The target is an acylphosphatase from Synergistales, and the binder is a nanobody.

Target sequence: MGRPYEGPVLTAGRQKLLVEGRVQGVGYRRWAASCALSLGLAGWVRNLPSGAVEVQARGDTQALQKLKSLLEKGPPASRVSRVTALESPPGGEEKSFSIKYD

Starting nanobody: QGQLVESGGGLVQPGGSLRLSCADAGDGFSDYVFAWYRQAPGKERELVARISTPDFKSYADFVKGRFTISRDNAKSTLYLQMNSLKPEDTAMYYCARQVRDNPLLYYWGQGTRVTVSA

A model of the two together, with the target as the first chain:
Amino acid sequence: MGRPYEGPVLTAGRQKLLVEGRVQGVGYRRWAASCALSLGLAGWVRNLPSGAVEVQARGDTQALQKLKSLLEKGPPASRVSRVTALESPPGGEEKSFSIKYD
Amino acid sequence: QGQLVESGGGLVQPGGSLRLSCADAGDGFSDYVFAWYRQAPGKERELVARISTPDFKSYADFVKGRFTISRDNAKSTLYLQMNSLKPEDTAMYYCARQVRDNPLLYYWGQGTRVTVSA
């Protein structure tokens, strides 16, 4: 009886996203992490020296698309100029979504 | 963490409706991401619908407009309302609950069979 069927998500993908604009110092990373956790995504978000925010996420491909649309909006204090999808490097096995220091 | 138990499958004529249920006995039902998948004979298992927290829903392109995913947190039960069923909807339907904070793993149910034929 227990848990006989633990298996892979069959429609999983990953994305690396660059968020540009007035997006640092405005609560963006905390807000992005909250969105990703609500969508059931794993990964992380960090500030870049350029002033941009980098998001790497993995999980269901439709959830990833929704995350991108939310990131384009951003939290009230932000002003997002552009969200660009970048080639994602081979990822680790993140079990949650976290904020990383740059 | 509990066992996922699907029910509500059966034989139905084209154009008919069924409501699938998936009971989850574990704690924290409202915190989980759930999905319905299906597998027709000779085909790969495919996503039908997904519901995340608090209530973002998404559907495969072939299903949009005909099926509705929902959940009742008080009853710890996930639903799939299937309307306007077609013979190509014939498949084993599986409930899946995402493993907490691991987007690469699901706990899968054992499935309930849906057959759509005249």

The site spans the target's N-terminal stretch, a helix end and the residues following it (S38 to A42), and a patch around D60, Q62 and K66. Numbering runs sequentially along each chain, with no antibody scheme. All structures and binding outcomes here are computed predictions, not measurements. Each step is compared with the parent sequence, the best design up to that point.

## Step 1: positions 99 and 107

CDR3 takes V to N at position 99 and Y to R at position 107. V99 has no steady contact, while Y107 rests against target R3. With both in place, predicted binding is weaker than the parent's. No reliable pose emerges, though an arginine near target R3 could be repelled.

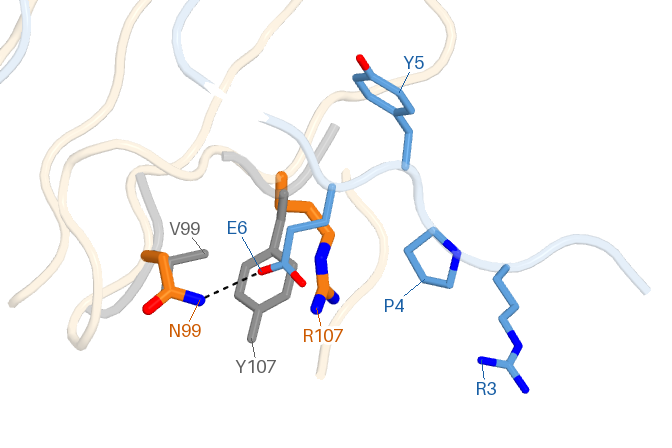
V to N at position 99 and Y to R at position 107 near target R3 to E6, with old side chains gray, new ones orange and target residues blue. Dashes in these pictures mark polar contacts in a single prediction; the discussion ignores those that don't recur across predictions.

## Step 2: position 50

R to H at position 50 replaces a CDR2 arginine that hydrogen-bonds to the target's L39 backbone and lies against target D60. The prediction is weakened binding. The pose is uncertain, but histidine probably lacks the reach for those contacts.

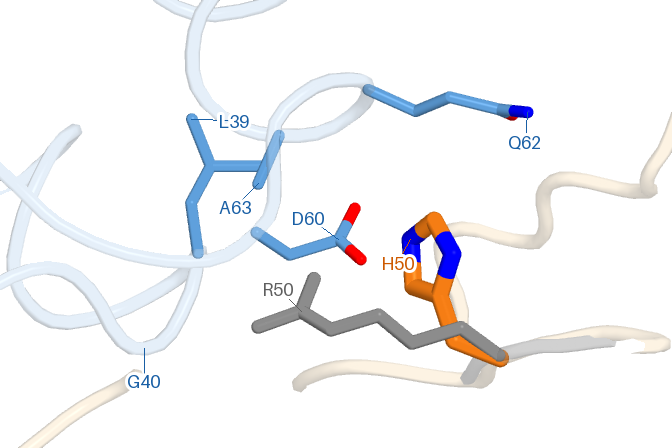
R to H at position 50, overlaid on the parent pose near target L39 and D60.

## Step 3: position 103

P to V at position 103 changes a CDR3 residue touching target A42. The mutant should bind more tightly, and it becomes the parent sequence. V103 makes a backbone hydrogen bond with the backbone of target K95. Valine has the amide hydrogen that proline lacks, which plausibly allows this pairing.

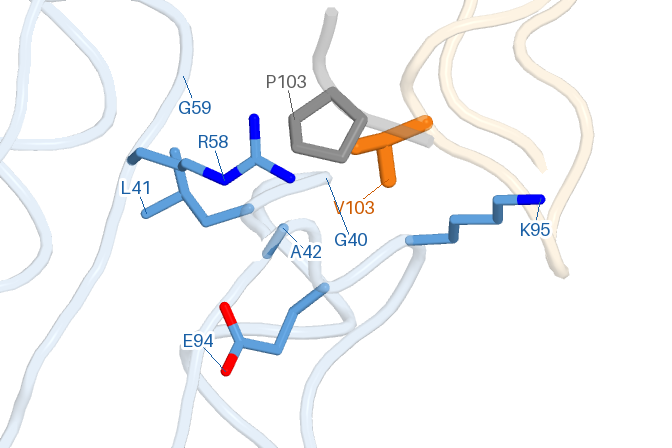
P to V at position 103, with target A42 and K95.

## Step 4: positions 99 and 104

V to R at position 99 accompanies L to F at position 104. V99 contacts target P4, and L104 only grazes target E6, G7, V9 and R58. Together they improve predicted binding and are carried forward.

R99 stays against target P4, F104 settles onto target V9, A42 and R58, and V103 gains contact with target L41. The larger ring probably fills space that leucine leaves open, though neither substitution is tested alone.

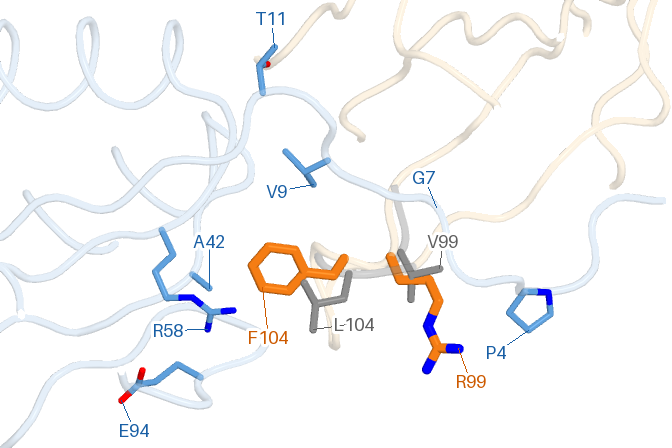
V to R at position 99 and L to F at position 104, with target P4, V9, A42 and R58.

## Step 5: position 58

S to E at position 58 alters a CDR2 serine lying against target Q62. Modeling suggests a large loss of affinity and gives no dependable pose. Glutamate may crowd the site or be repelled by nearby target D60.

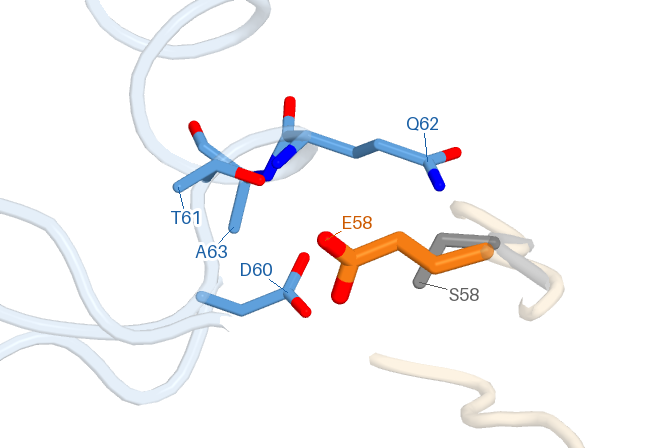
S to E at position 58, overlaid on the parent pose near target D60 and Q62.

## Step 6: positions 55 and 57

CDR2 takes D to G at position 55 and K to T at position 57. D55 has no lasting contact, and K57 just brushes target Q62. With these in place, predicted binding is about the same, and the parent sequence stays. Neighboring P54 gains contact with target S38, but both substituted positions remain peripheral, which may explain the tolerance.

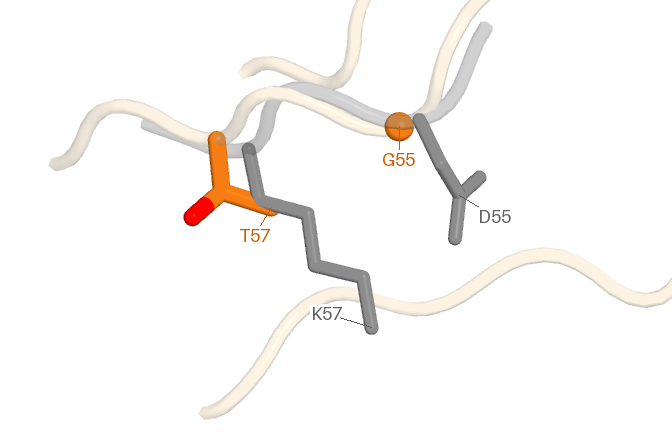
D to G at position 55 and K to T at position 57, with no target residue near enough to draw.

## Step 7: positions 50 and 58

R to K at position 50 comes with S to N at position 58. In this parent, R50 bonds to the target's L39 and G40 backbones and touches its D60, while S58 meets target Q62. The computed verdict is weaker binding.

K50 forms a salt bridge with target D60, N58 touches target L10 and Q62, and F104 reaches target K95. However, the arginine's hydrogen bonds disappear, as does the bond from Q98 to target G40. Those bonds seem worth more than the new contacts.

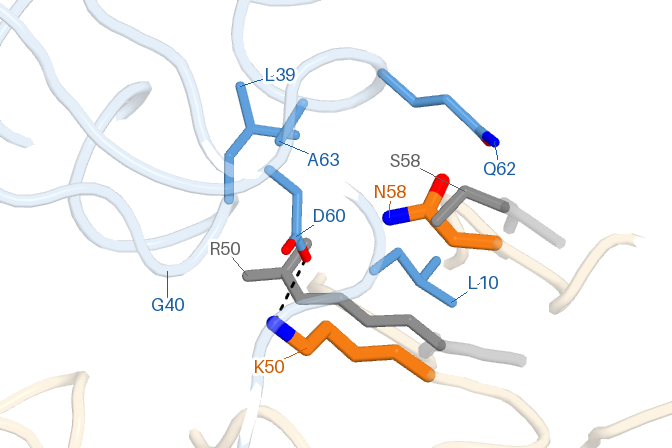
R to K at position 50 and S to N at position 58, with target L39, G40, D60 and Q62.

## Step 8: position 33

V to S at position 33 changes a CDR1 residue that skims target S38, L39 and G40. The mutant should bind far less tightly. S33 and S52 gain hydrogen bonds to the target's S38 backbone, but R50 loses its hold on target L39, G40 and D60. Valine may therefore matter mainly by keeping R50 in position.

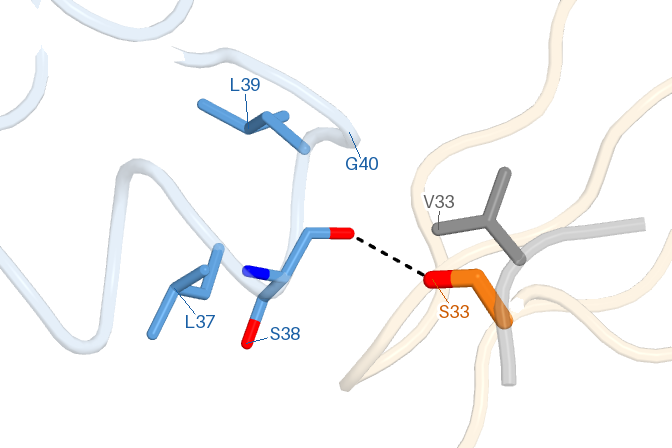
V to S at position 33, with target S38, L39 and G40.

## Step 9: positions 98 and 99

Q to H at position 98 is paired with R to V at position 99. Q98 hydrogen-bonds to the target's G40 backbone, and R99 touches target P4. The pair brings a steep decline in predicted binding. H98 still touches target G40 but without the bond, and V99 has no steady partner. Either loss could contribute.

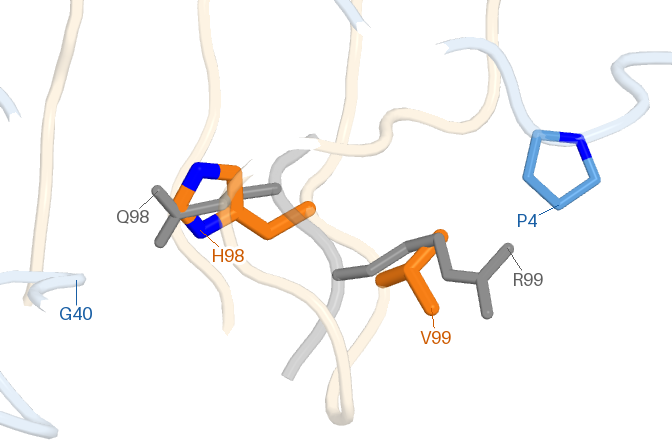
Q to H at position 98 and R to V at position 99, with target P4 and G40.

## Step 10: positions 50 and 103

This step makes R to Y at position 50 and V to Y at position 103. R50 engages target L39, G40 and D60, while V103 lies along target G40 to A42 and pairs with target K95. Modeling suggests that much affinity is lost. Either ring might be too bulky, but without a trustworthy pose the cause stays open.

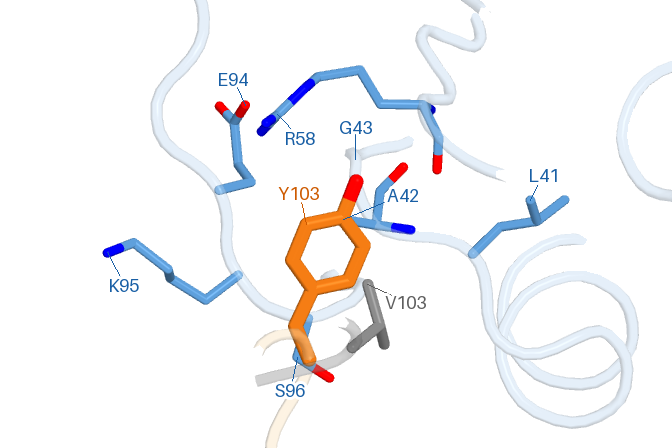
V to Y at position 103, overlaid on the parent pose near target L41, A42 and K95.

## Step 11: positions 99 and 100

R to K at position 99 joins R to G at position 100. R99 touches target P4, and the R100 backbone bonds to target S96. With both in place, predicted binding is far weaker.

Neither new residue holds a contact, R50 leaves target D60, and Q98 loses its bond to target G40. Glycine could make the same backbone bond in principle, so added loop flexibility is one possible cause.

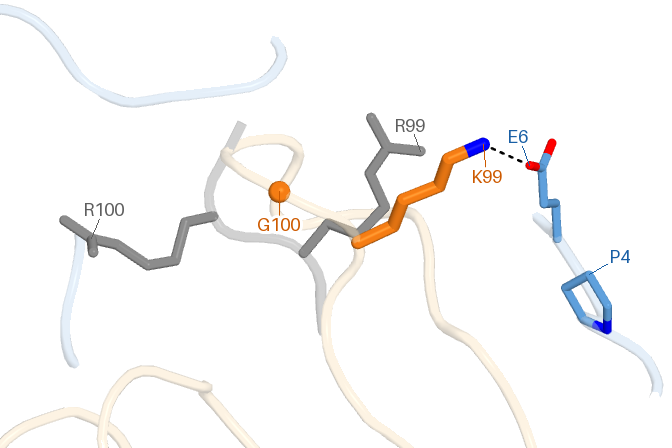
R to K at position 99 and R to G at position 100, with target P4 and E6.

## Step 12: positions 56 and 98

F to E at position 56 comes with Q to N at position 98. F56 covers target L39, Q62 and K66, and Q98 bonds to target G40. The prediction is greatly weakened binding, with no settled pose. Glutamate probably suits the leucine surface poorly, and asparagine may be too short for the hydrogen bond.

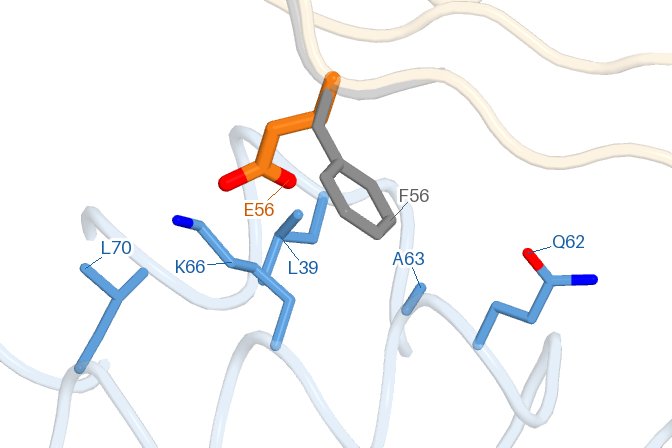
F to E at position 56, overlaid on the parent pose near target L39, Q62 and K66.

## Step 13: positions 106 and 107

CDR3 takes Y to A at position 106 and Y to F at position 107. Y106 pairs backbone to backbone with target Y5, and Y107 now rests on target P4. The mutant should bind more tightly, and it becomes the parent sequence.

A106 pairs with target G7 instead, and F107 lies against target E6. F104 adds a backbone bond with target V9 and contact with target T11, while R50 gives up its bond to target G40. CDR3 appears to align better along the target's N-terminal strand, though the credit belongs to the pair.

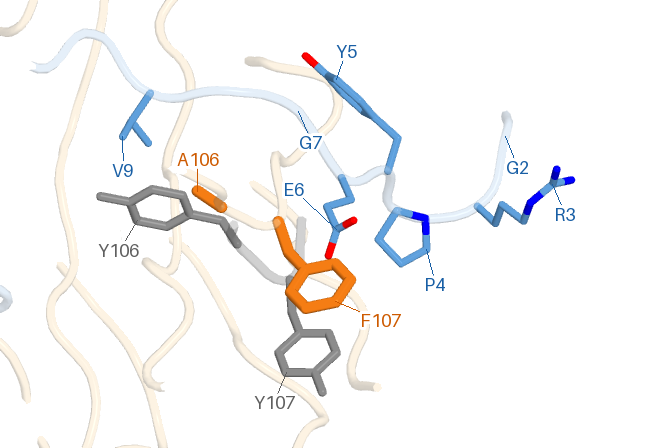
Y to A at position 106 and Y to F at position 107, with target P4 to G7 and V9.

## Step 14: positions 100 and 107

R to Y at position 100 accompanies F to A at position 107. The R100 backbone bonds to target S96, and F107 contacts target E6. The two bring a decline in predicted binding. Y100 keeps the backbone bond, but A107 hardly reaches target Y5 and E6, and L105 loses contact with that glutamate. Reduced packing on the strand is the likelier cause.

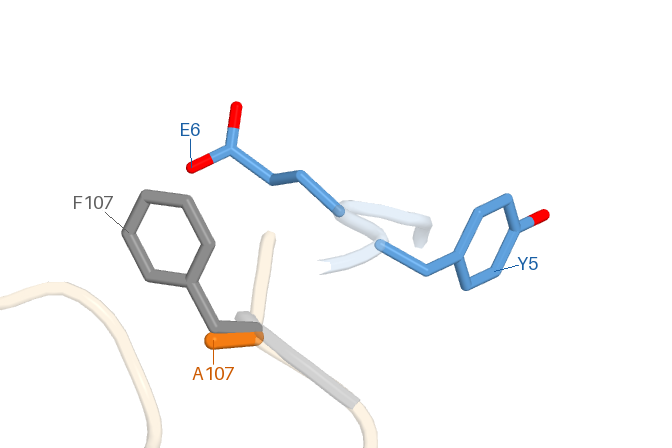
F to A at position 107, with target Y5 and E6.

## Step 15: positions 59 and 107

Y to R at position 59 joins F to Y at position 107. The Y59 backbone bonds to target Q62, and F107 contacts target E6. Modeling suggests a large drop in affinity.

R59 keeps its bond, but the pose shifts, bringing binder A35 and Y37 onto target P8. Y107 loses steady contact, R99 loses a salt bridge with target E6, and F104 leaves target V9 and T11. Disturbed strand pairing may explain the drop, and either substitution could trigger it.

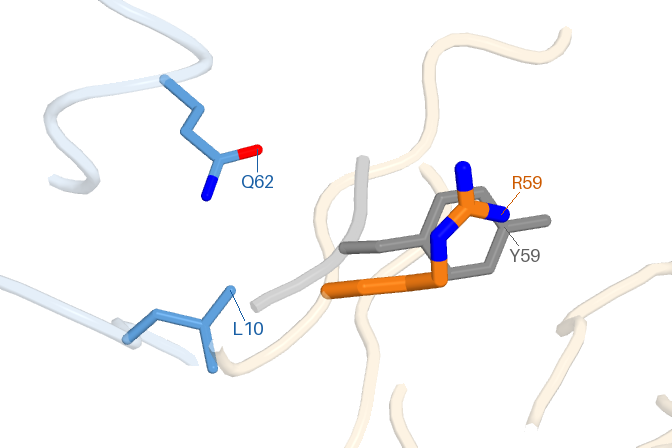
Y to R at position 59, with target L10 and Q62.

## Step 16: position 50

R to Y at position 50, now alone, replaces the arginine that bonds to target L39 and touches target D60. With tyrosine in place, predicted binding is far weaker. The pose is unresolved, but a rigid, neutral ring presumably cannot reproduce arginine's hydrogen bonding and charge.

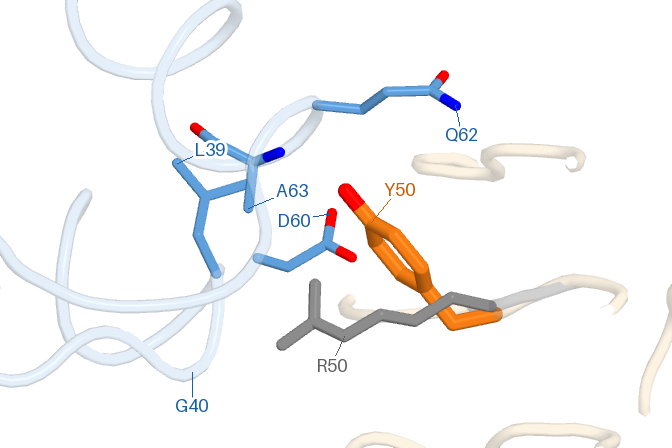
R to Y at position 50, overlaid on the parent pose near target L39, G40 and D60.

## Step 17: positions 53 and 102

T to Q at position 53 comes with N to Y at position 102. T53 bonds to the target's S38 backbone through both backbone and side chain, and N102 touches target K95. The computed verdict is much weaker binding, without a reliable pose. Losing threonine's short-range hydroxyl bond may matter, as may the added bulk at position 102.

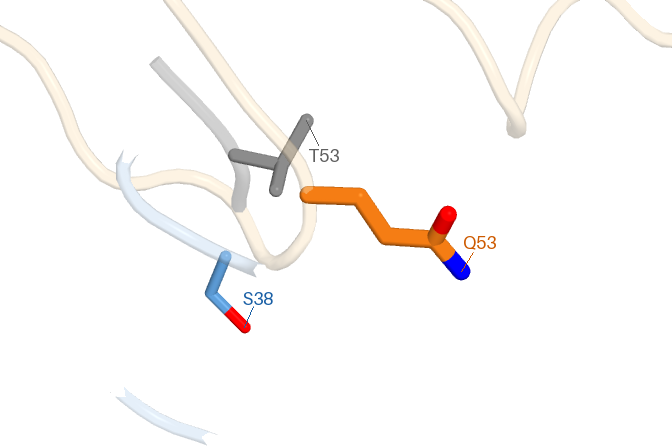
T to Q at position 53, with target S38.

## The best design and what the target favors

The best design comes from step 13 and is predicted to bind far better than the start. It carries V to R at position 99, P to V at 103, L to F at 104, Y to A at 106 and Y to F at 107.

Final sequence: QGQLVESGGGLVQPGGSLRLSCADAGDGFSDYVFAWYRQAPGKERELVARISTPDFKSYADFVKGRFTISRDNAKSTLYLQMNSLKPEDTAMYYCARQRRDNVFLAFWGQGTRVTVSA

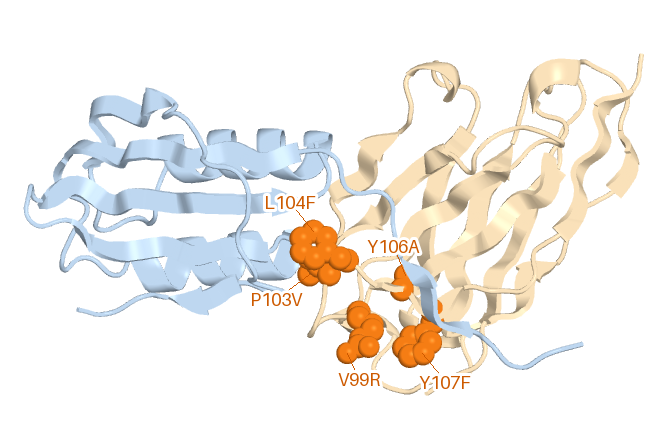
The final complex, with the target pale blue, the binder pale orange and side chains that differ from the start as orange spheres.

The predictions favor a binder that hydrogen-bonds to the target's exposed backbone and packs nonpolar side chains alongside. In CDR3, that means valine rather than proline at 103 to pair with target K95. It also means F104, a small A106 and F107 along the target's N-terminal strand, where framework W108 extends the pairing. Q98 supplies an amide for target G40, and R99 a positive charge for target E6. Apart from valine at 103, these preferences rest on paired substitutions and modeled contacts.

Around the target's helix end, the predictions favor arginine at binder position 50 and valine at 33, both supported by single substitutions. They also favor a small serine at 58 and, less certainly, the hydroxyl of T53 and the ring of F56. Positions 55 and 57 appear tolerant. The changes to avoid, as modeled, are replacing R50, putting serine at 33 or glutamate at 58, and loosening CDR3 from the target's strand.